User: The target is a serine hydrolase family protein from Mesorhizobium.

Target sequence: MTHFIILPGSGGSGPAHWQTRWESANPAMRRFQPSSWDLPDLTDWLAALEAAVIEAPEPPVLVAHSLSCLLVAHWQKISRRPVKAALLVGVPDPTAAVFPTYGMAFAKIPEGRLRFASLVVTSTNDPYGAPDYAEARAKQWGSGLAVIGPFGHINAESGLGDWPQGFALLDGLVSES

Starting minibinder: SPNRRVKIRIYRPADDPEKLEGNVFEYRRDPDTGKFRLSRVYSFNSADELEAAIEFAKELAAR

Predicted structure:
Amino acid sequence: MTHFIILPGSGGSGPAHWQTRWESANPAMRRFQPSSWDLPDLTDWLAALEAAVIEAPEPPVLVAHSLSCLLVAHWQKISRRPVKAALLVGVPDPTAAVFPTYGMAFAKIPEGRLRFASLVVTSTNDPYGAPDYAEARAKQWGSGLAVIGPFGHINAESGLGDWPQGFALLDGLVSES
Amino acid sequence: SPNRRVKIRIYRPADDPEKLEGNVFEYRRDPDTGKFRLSRVYSFNSADELEAAIEFAKELAAR
């Protein structure tokens, strides 16, 4: 049975977020547990992700949003734990004006391809990361790319509900991994 | 083509089940590993687009 680790960005993805809706509906989906959602710390978040991956009974699928997309890149350079695939939603551009100061510890993104199959998912109007940034990042990571239309930062305010399109993207990623 | 696989998926979104949506998934063979990896996803969001999406998927698979 495939296990999924939900990786929210800062703030922890509240009750209306698609990650929370997926987690509530799917017993195989559980979020990792950093010490603080509101004051992200790279060392803390790396340890929390490592702990969640260790607890998985088989190589998990990572389901990341925003800041946690950068976390995955950092984590995979320092850990040898296997991962089946990663869905990377709303990858932020550290040079964007809206990129928060507390995220700057994550901003020095390691070079190189990710060790596992992955899909970058971007909207056409994400203030944190334009489509051309997301495409360039996908090339650097060796990820596939999906552009899903004008859904902003692909969060609770995006009006996605249970986000059936996103679940189909996840299924397409996992089915060939 | 031996280096490409293409799938089409069709669904009815929960917030508007009268609307038909779907995706064309393009998988490409990674030359370093020989495994297929998801490369690109193309979306469509109406039944009127379905025939065009199918023809696009056939053309993509033939590349």

Reply: All structures and binding outcomes discussed here are computed predictions, not measurements.

User: What does the binder change L38E do?

Reply: The modelled interaction gets much weaker, so the starting design remains the template, the best design so far. L38, on the binder's third strand, rests against target L119 and L173, whereas the variant cannot be placed reliably on the target. Burying a charge against those leucines is probably costly.

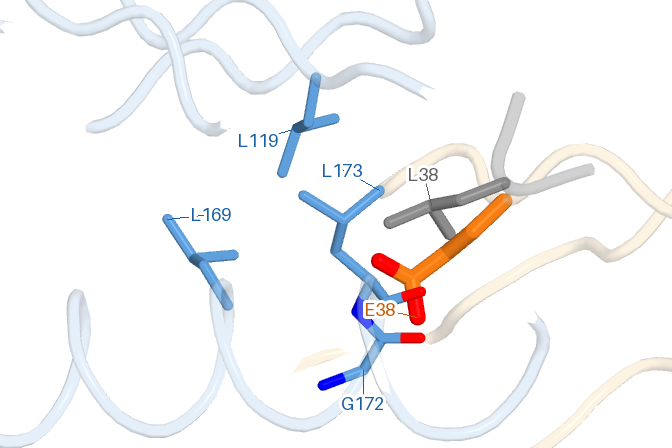
L38E, overlaid on the earlier pose, with the old side chain gray, the new one orange and target L119, L169, G172 and L173 blue. Throughout, dashed lines are the polar contacts of just the one model drawn; the text follows the consensus of the predictions, so the two can differ.

User: And S39A, next door?

Reply: Predicted binding is about the same, and the template stays. Serine and alanine both make a backbone hydrogen bond with target L145, a pairing between strands that needs no hydroxyl. Binder Y11 loses contact with target Q165 at no evident cost.

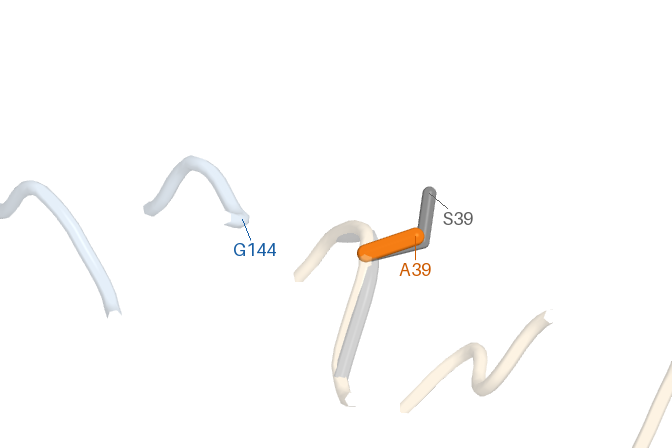
S39A beside target G144.

User: What about R9K/S39A/N45Q?

Reply: The modelled interaction gets stronger, and this becomes the template. Binder K9 keeps arginine's salt bridge to target D171, A39 keeps its backbone bond, and Q45, in a loop, newly grazes target Q165. Binder Y11 gains contact with target P164, while binder F25 loses target A168. S39A alone is neutral, but no single change can be credited.

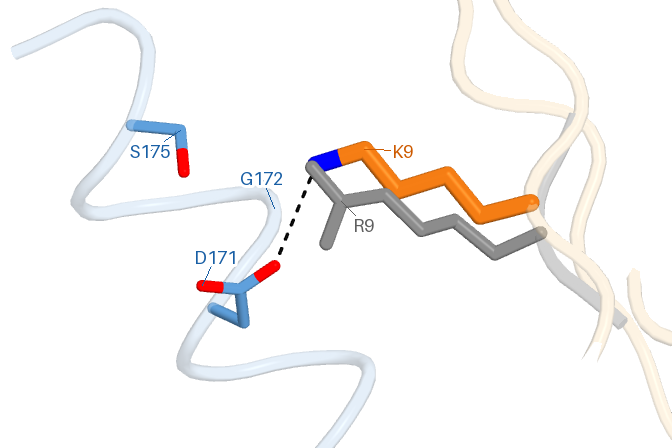
R9K near target D171, G172 and S175.

User: How does K9L/F36W/A39R fare?

Reply: It leaves the modelled interaction about level and is not kept. Binder L9 gives up the salt bridge and only brushes target A168, while W36, like phenylalanine, hardly reaches target E176. Binder R39 retains the strand pairing and bonds to the backbone of target G142, but sits near the target's similarly charged R113. Hydrogen bonds to target Q165 also rearrange. Gains and losses may cancel.

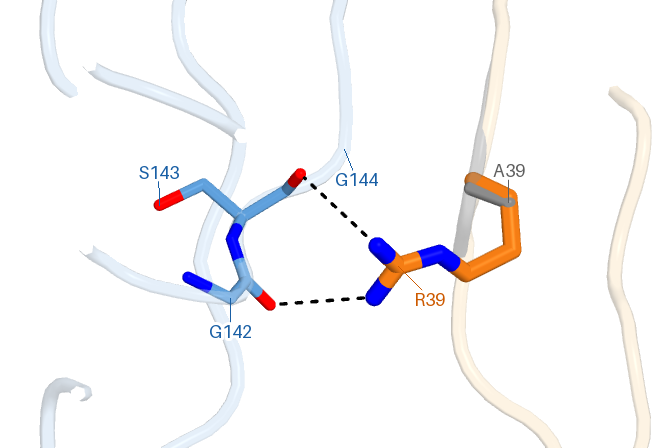
A39R with target G142, S143 and G144.

User: What happens with R40Y?

Reply: Predicted strength holds steady, so the template stands. Both side chains lie against target L145. Arginine's hydrogen bond to that residue's backbone disappears, and binder Q45 gains one to target Q165.

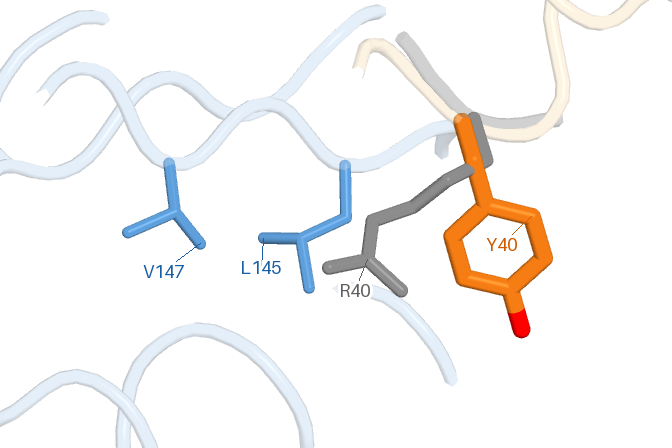
R40Y beside target L145 and V147.

User: And the round with R5E/N23S/F25N?

Reply: The modelled interaction becomes far weaker, and the changes are dropped. In the template, binder R5 pairs with target E176, binder F25 covers target G172, and binder N23 skims the same helix. The variant has no dependable pose. Charge repulsion and loss of the aromatic ring are plausible causes, but this round cannot separate them.

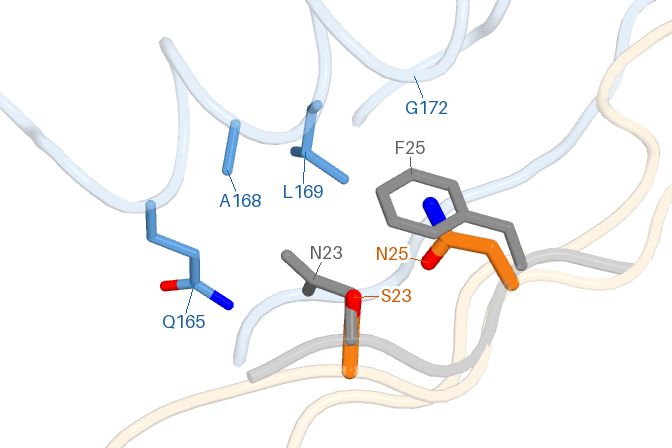
F25N and N23S with target Q165, A168, L169 and G172.

User: What comes of K9A/N23E/L38A?

Reply: A much weaker modelled interaction, leaving the template as it is. Binder A9 loses the salt bridge to target D171. Binder A38 makes a backbone bond to target G144 but no longer fills the space against L119 and L173. Binder E23 gains a hydrogen bond to target Q165 and contact with L169. Since an earlier round tolerates losing that salt bridge, the missing leucine is the likelier cause.

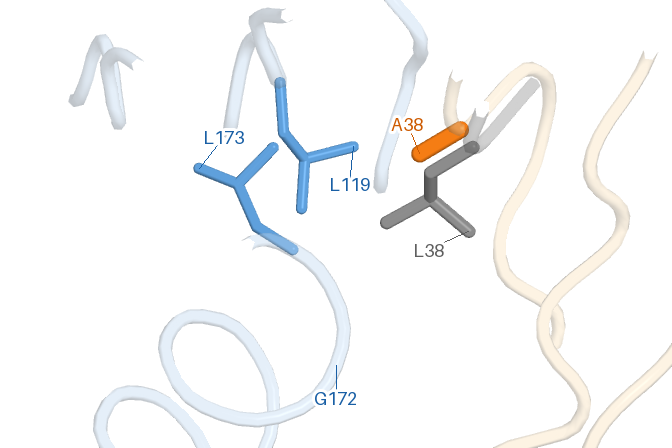
L38A facing target L119, G172 and L173.

User: What does S43P do?

Reply: It strengthens the modelled interaction and joins the template. On the binder's third strand, serine's hydrogen bond to target Q165 gives way to proline's faint contact with target V147 and Q165. Those contacts don't explain the gain, though proline may stiffen the backbone in a useful shape.

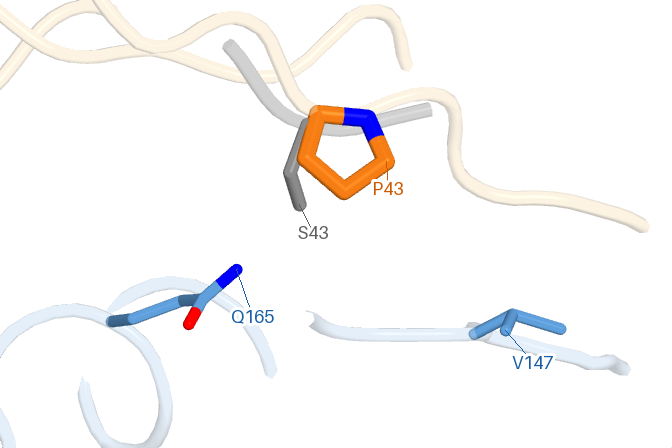
S43P near target V147 and Q165.

User: How about R5L?

Reply: The modelled interaction is essentially unchanged, and R5 stays. On the binder's first strand, leucine leans against target E176 where arginine forms a salt bridge, so that particular charge pair seems dispensable.

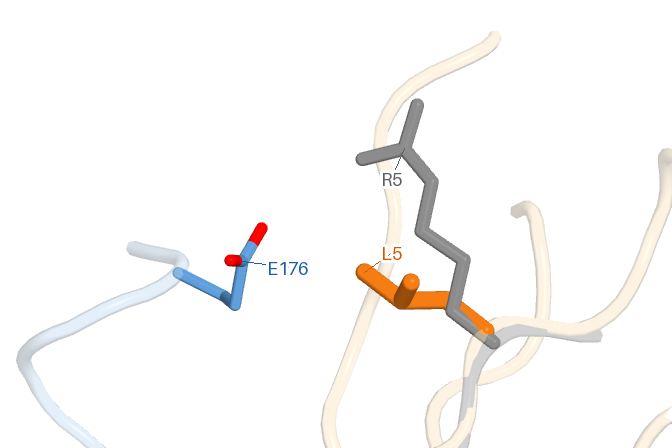
R5L beside target E176.

User: And N23L?

Reply: Here the modelled interaction gets stronger, and the change is carried forward. Asparagine, on the binder's second strand, only skims target A168 and L169. Leucine settles against both and against target Q165, probably a better match for this largely nonpolar helix face. Nearby, binder Y11 trades contact with target A168 for a hydrogen bond to Q165, binder A14 meets target P164, and binder R37 no longer sits close to target R113.

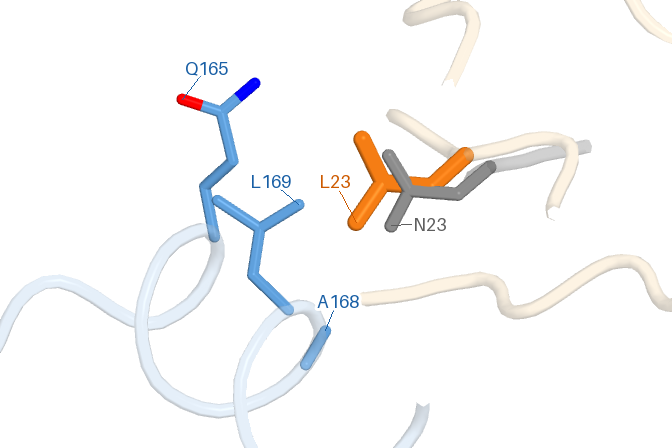
N23L with target Q165, A168 and L169.

User: Does I8L matter?

Reply: It makes little difference to predicted binding and is not adopted. Neither side chain at this first-strand position holds a lasting contact with the target.

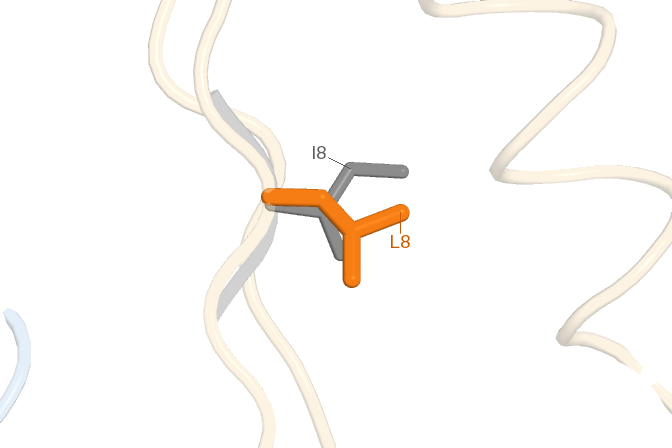
I8L, with no target residue close enough to draw.

User: What about L23F/F25L/D30P?

Reply: Together they weaken the modelled interaction, so the template stays. Binder F23 touches the same residues as leucine, but L25 loses target L169 and scarcely reaches G172. Binder P30 loses a faint contact with target R113. Target E176 also loses its salt bridges with binder R5 and K7 and its contact with binder Y27. The sheet may sit less well against the helix, though no change is isolated.

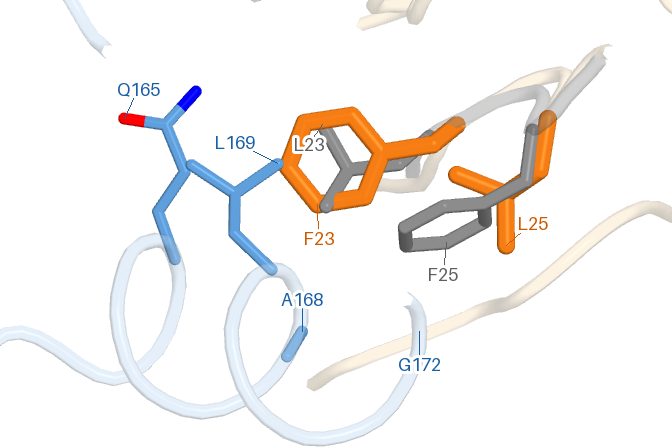
L23F and F25L with target Q165, A168, L169 and G172.

User: How does F44W turn out?

Reply: The modelled interaction is weaker, and F44 is retained. Neither ring at this third-strand position makes sustained contact with the target, so the cause is unclear. Binder R37 again lies near the positive target R113, which could reflect an indirect shift.

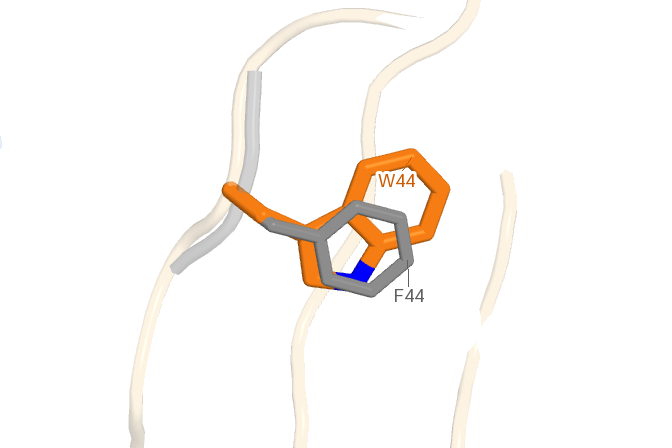
F44W, with no target residue within drawing range.

User: And P13S?

Reply: Predicted binding stays much the same, and the template keeps proline. Either loop residue only brushes target P164. Binder Y11 exchanges its hydrogen bond to target Q165 for contact with target A168.

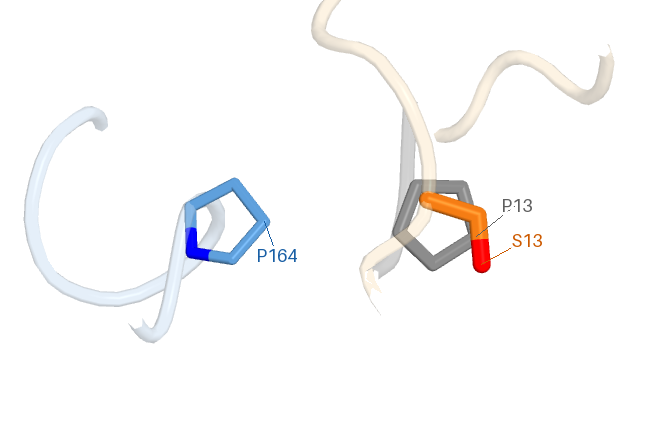
P13S near target P164.

User: What does Y11L/F25T/Y27R give?

Reply: A weaker modelled interaction, so it is set aside. Binder L11 lies against target Q165 and A168 but lacks tyrosine's hydrogen bond and its contact with target P164. Binder T25 loses target L169 and G172. Binder R27 still bonds to the backbone of target G172 but no longer rests on E176, whose salt bridges with binder R5 and K7 also go. New contacts, including binder P43 against target V147 and I148, apparently cannot replace the broad aromatic surfaces.

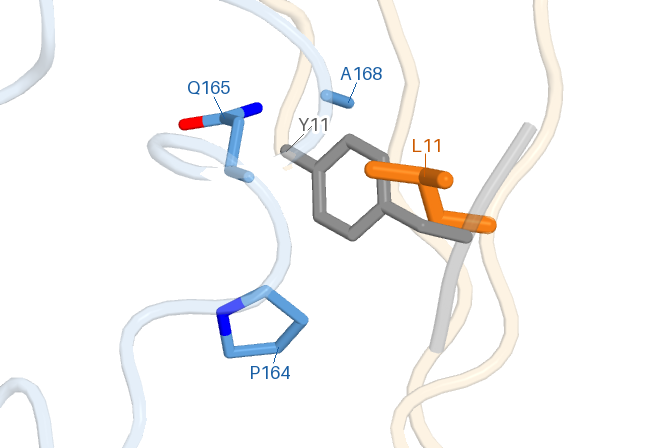
Y11L with target P164, Q165 and A168.

User: What about K9R?

Reply: The modelled interaction is comparable, and K9 stays. Both positive side chains lie against target D171 and form a salt bridge with it, so they appear interchangeable.

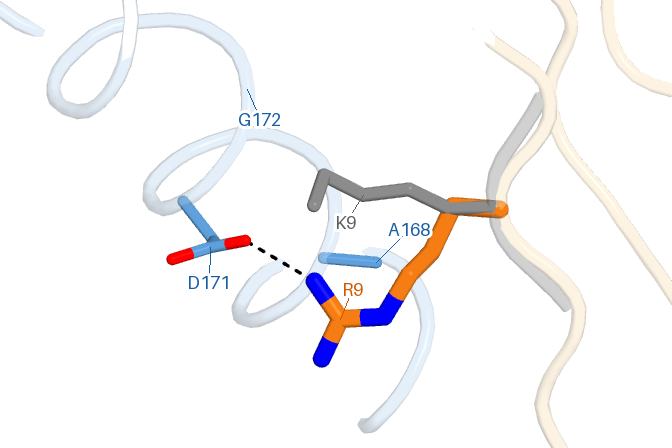
K9R near target A168, D171 and G172.

User: Which design is best overall?

Reply: The one carrying R9K/N23L/S39A/S43P/N45Q. Its modelled interaction is far stronger than the starting design's, and its interface is predicted with confidence.

Final sequence: SPNRRVKIKIYRPADDPEKLEGLVFEYRRDPDTGKFRLARVYPFQSADELEAAIEFAKELAAR

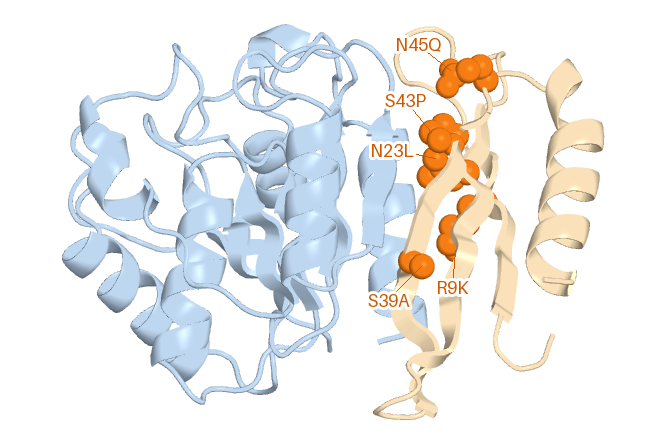
The final complex, with the target pale blue, the binder pale orange and side chains that differ from the start as orange spheres.

User: What does this target want from a binder?

Reply: The predictions favor a sheet that pairs with the target strand at G144 and L145, through the backbone of binder positions 38, 39 and 41, and covers the neighboring helix. Binder L38 and V41 supply nonpolar bulk around target L119, and leucine suits position 23 against target A168 and L169. Aromatic rings appear preferred at binder 11, 25 and 27, although that evidence comes from combined changes. Proline is favored over serine at 43.

Positive side chains at binder 5, 7 and 9 complement target E176 and D171, with some latitude at 5 and 9. Binder positions 8, 13, 39 and 40 tolerate the replacements tried. Above all, the predictions argue against an acidic residue at 38. They also disfavor tryptophan at 44 and, less certainly, smaller side chains at 25 and 38.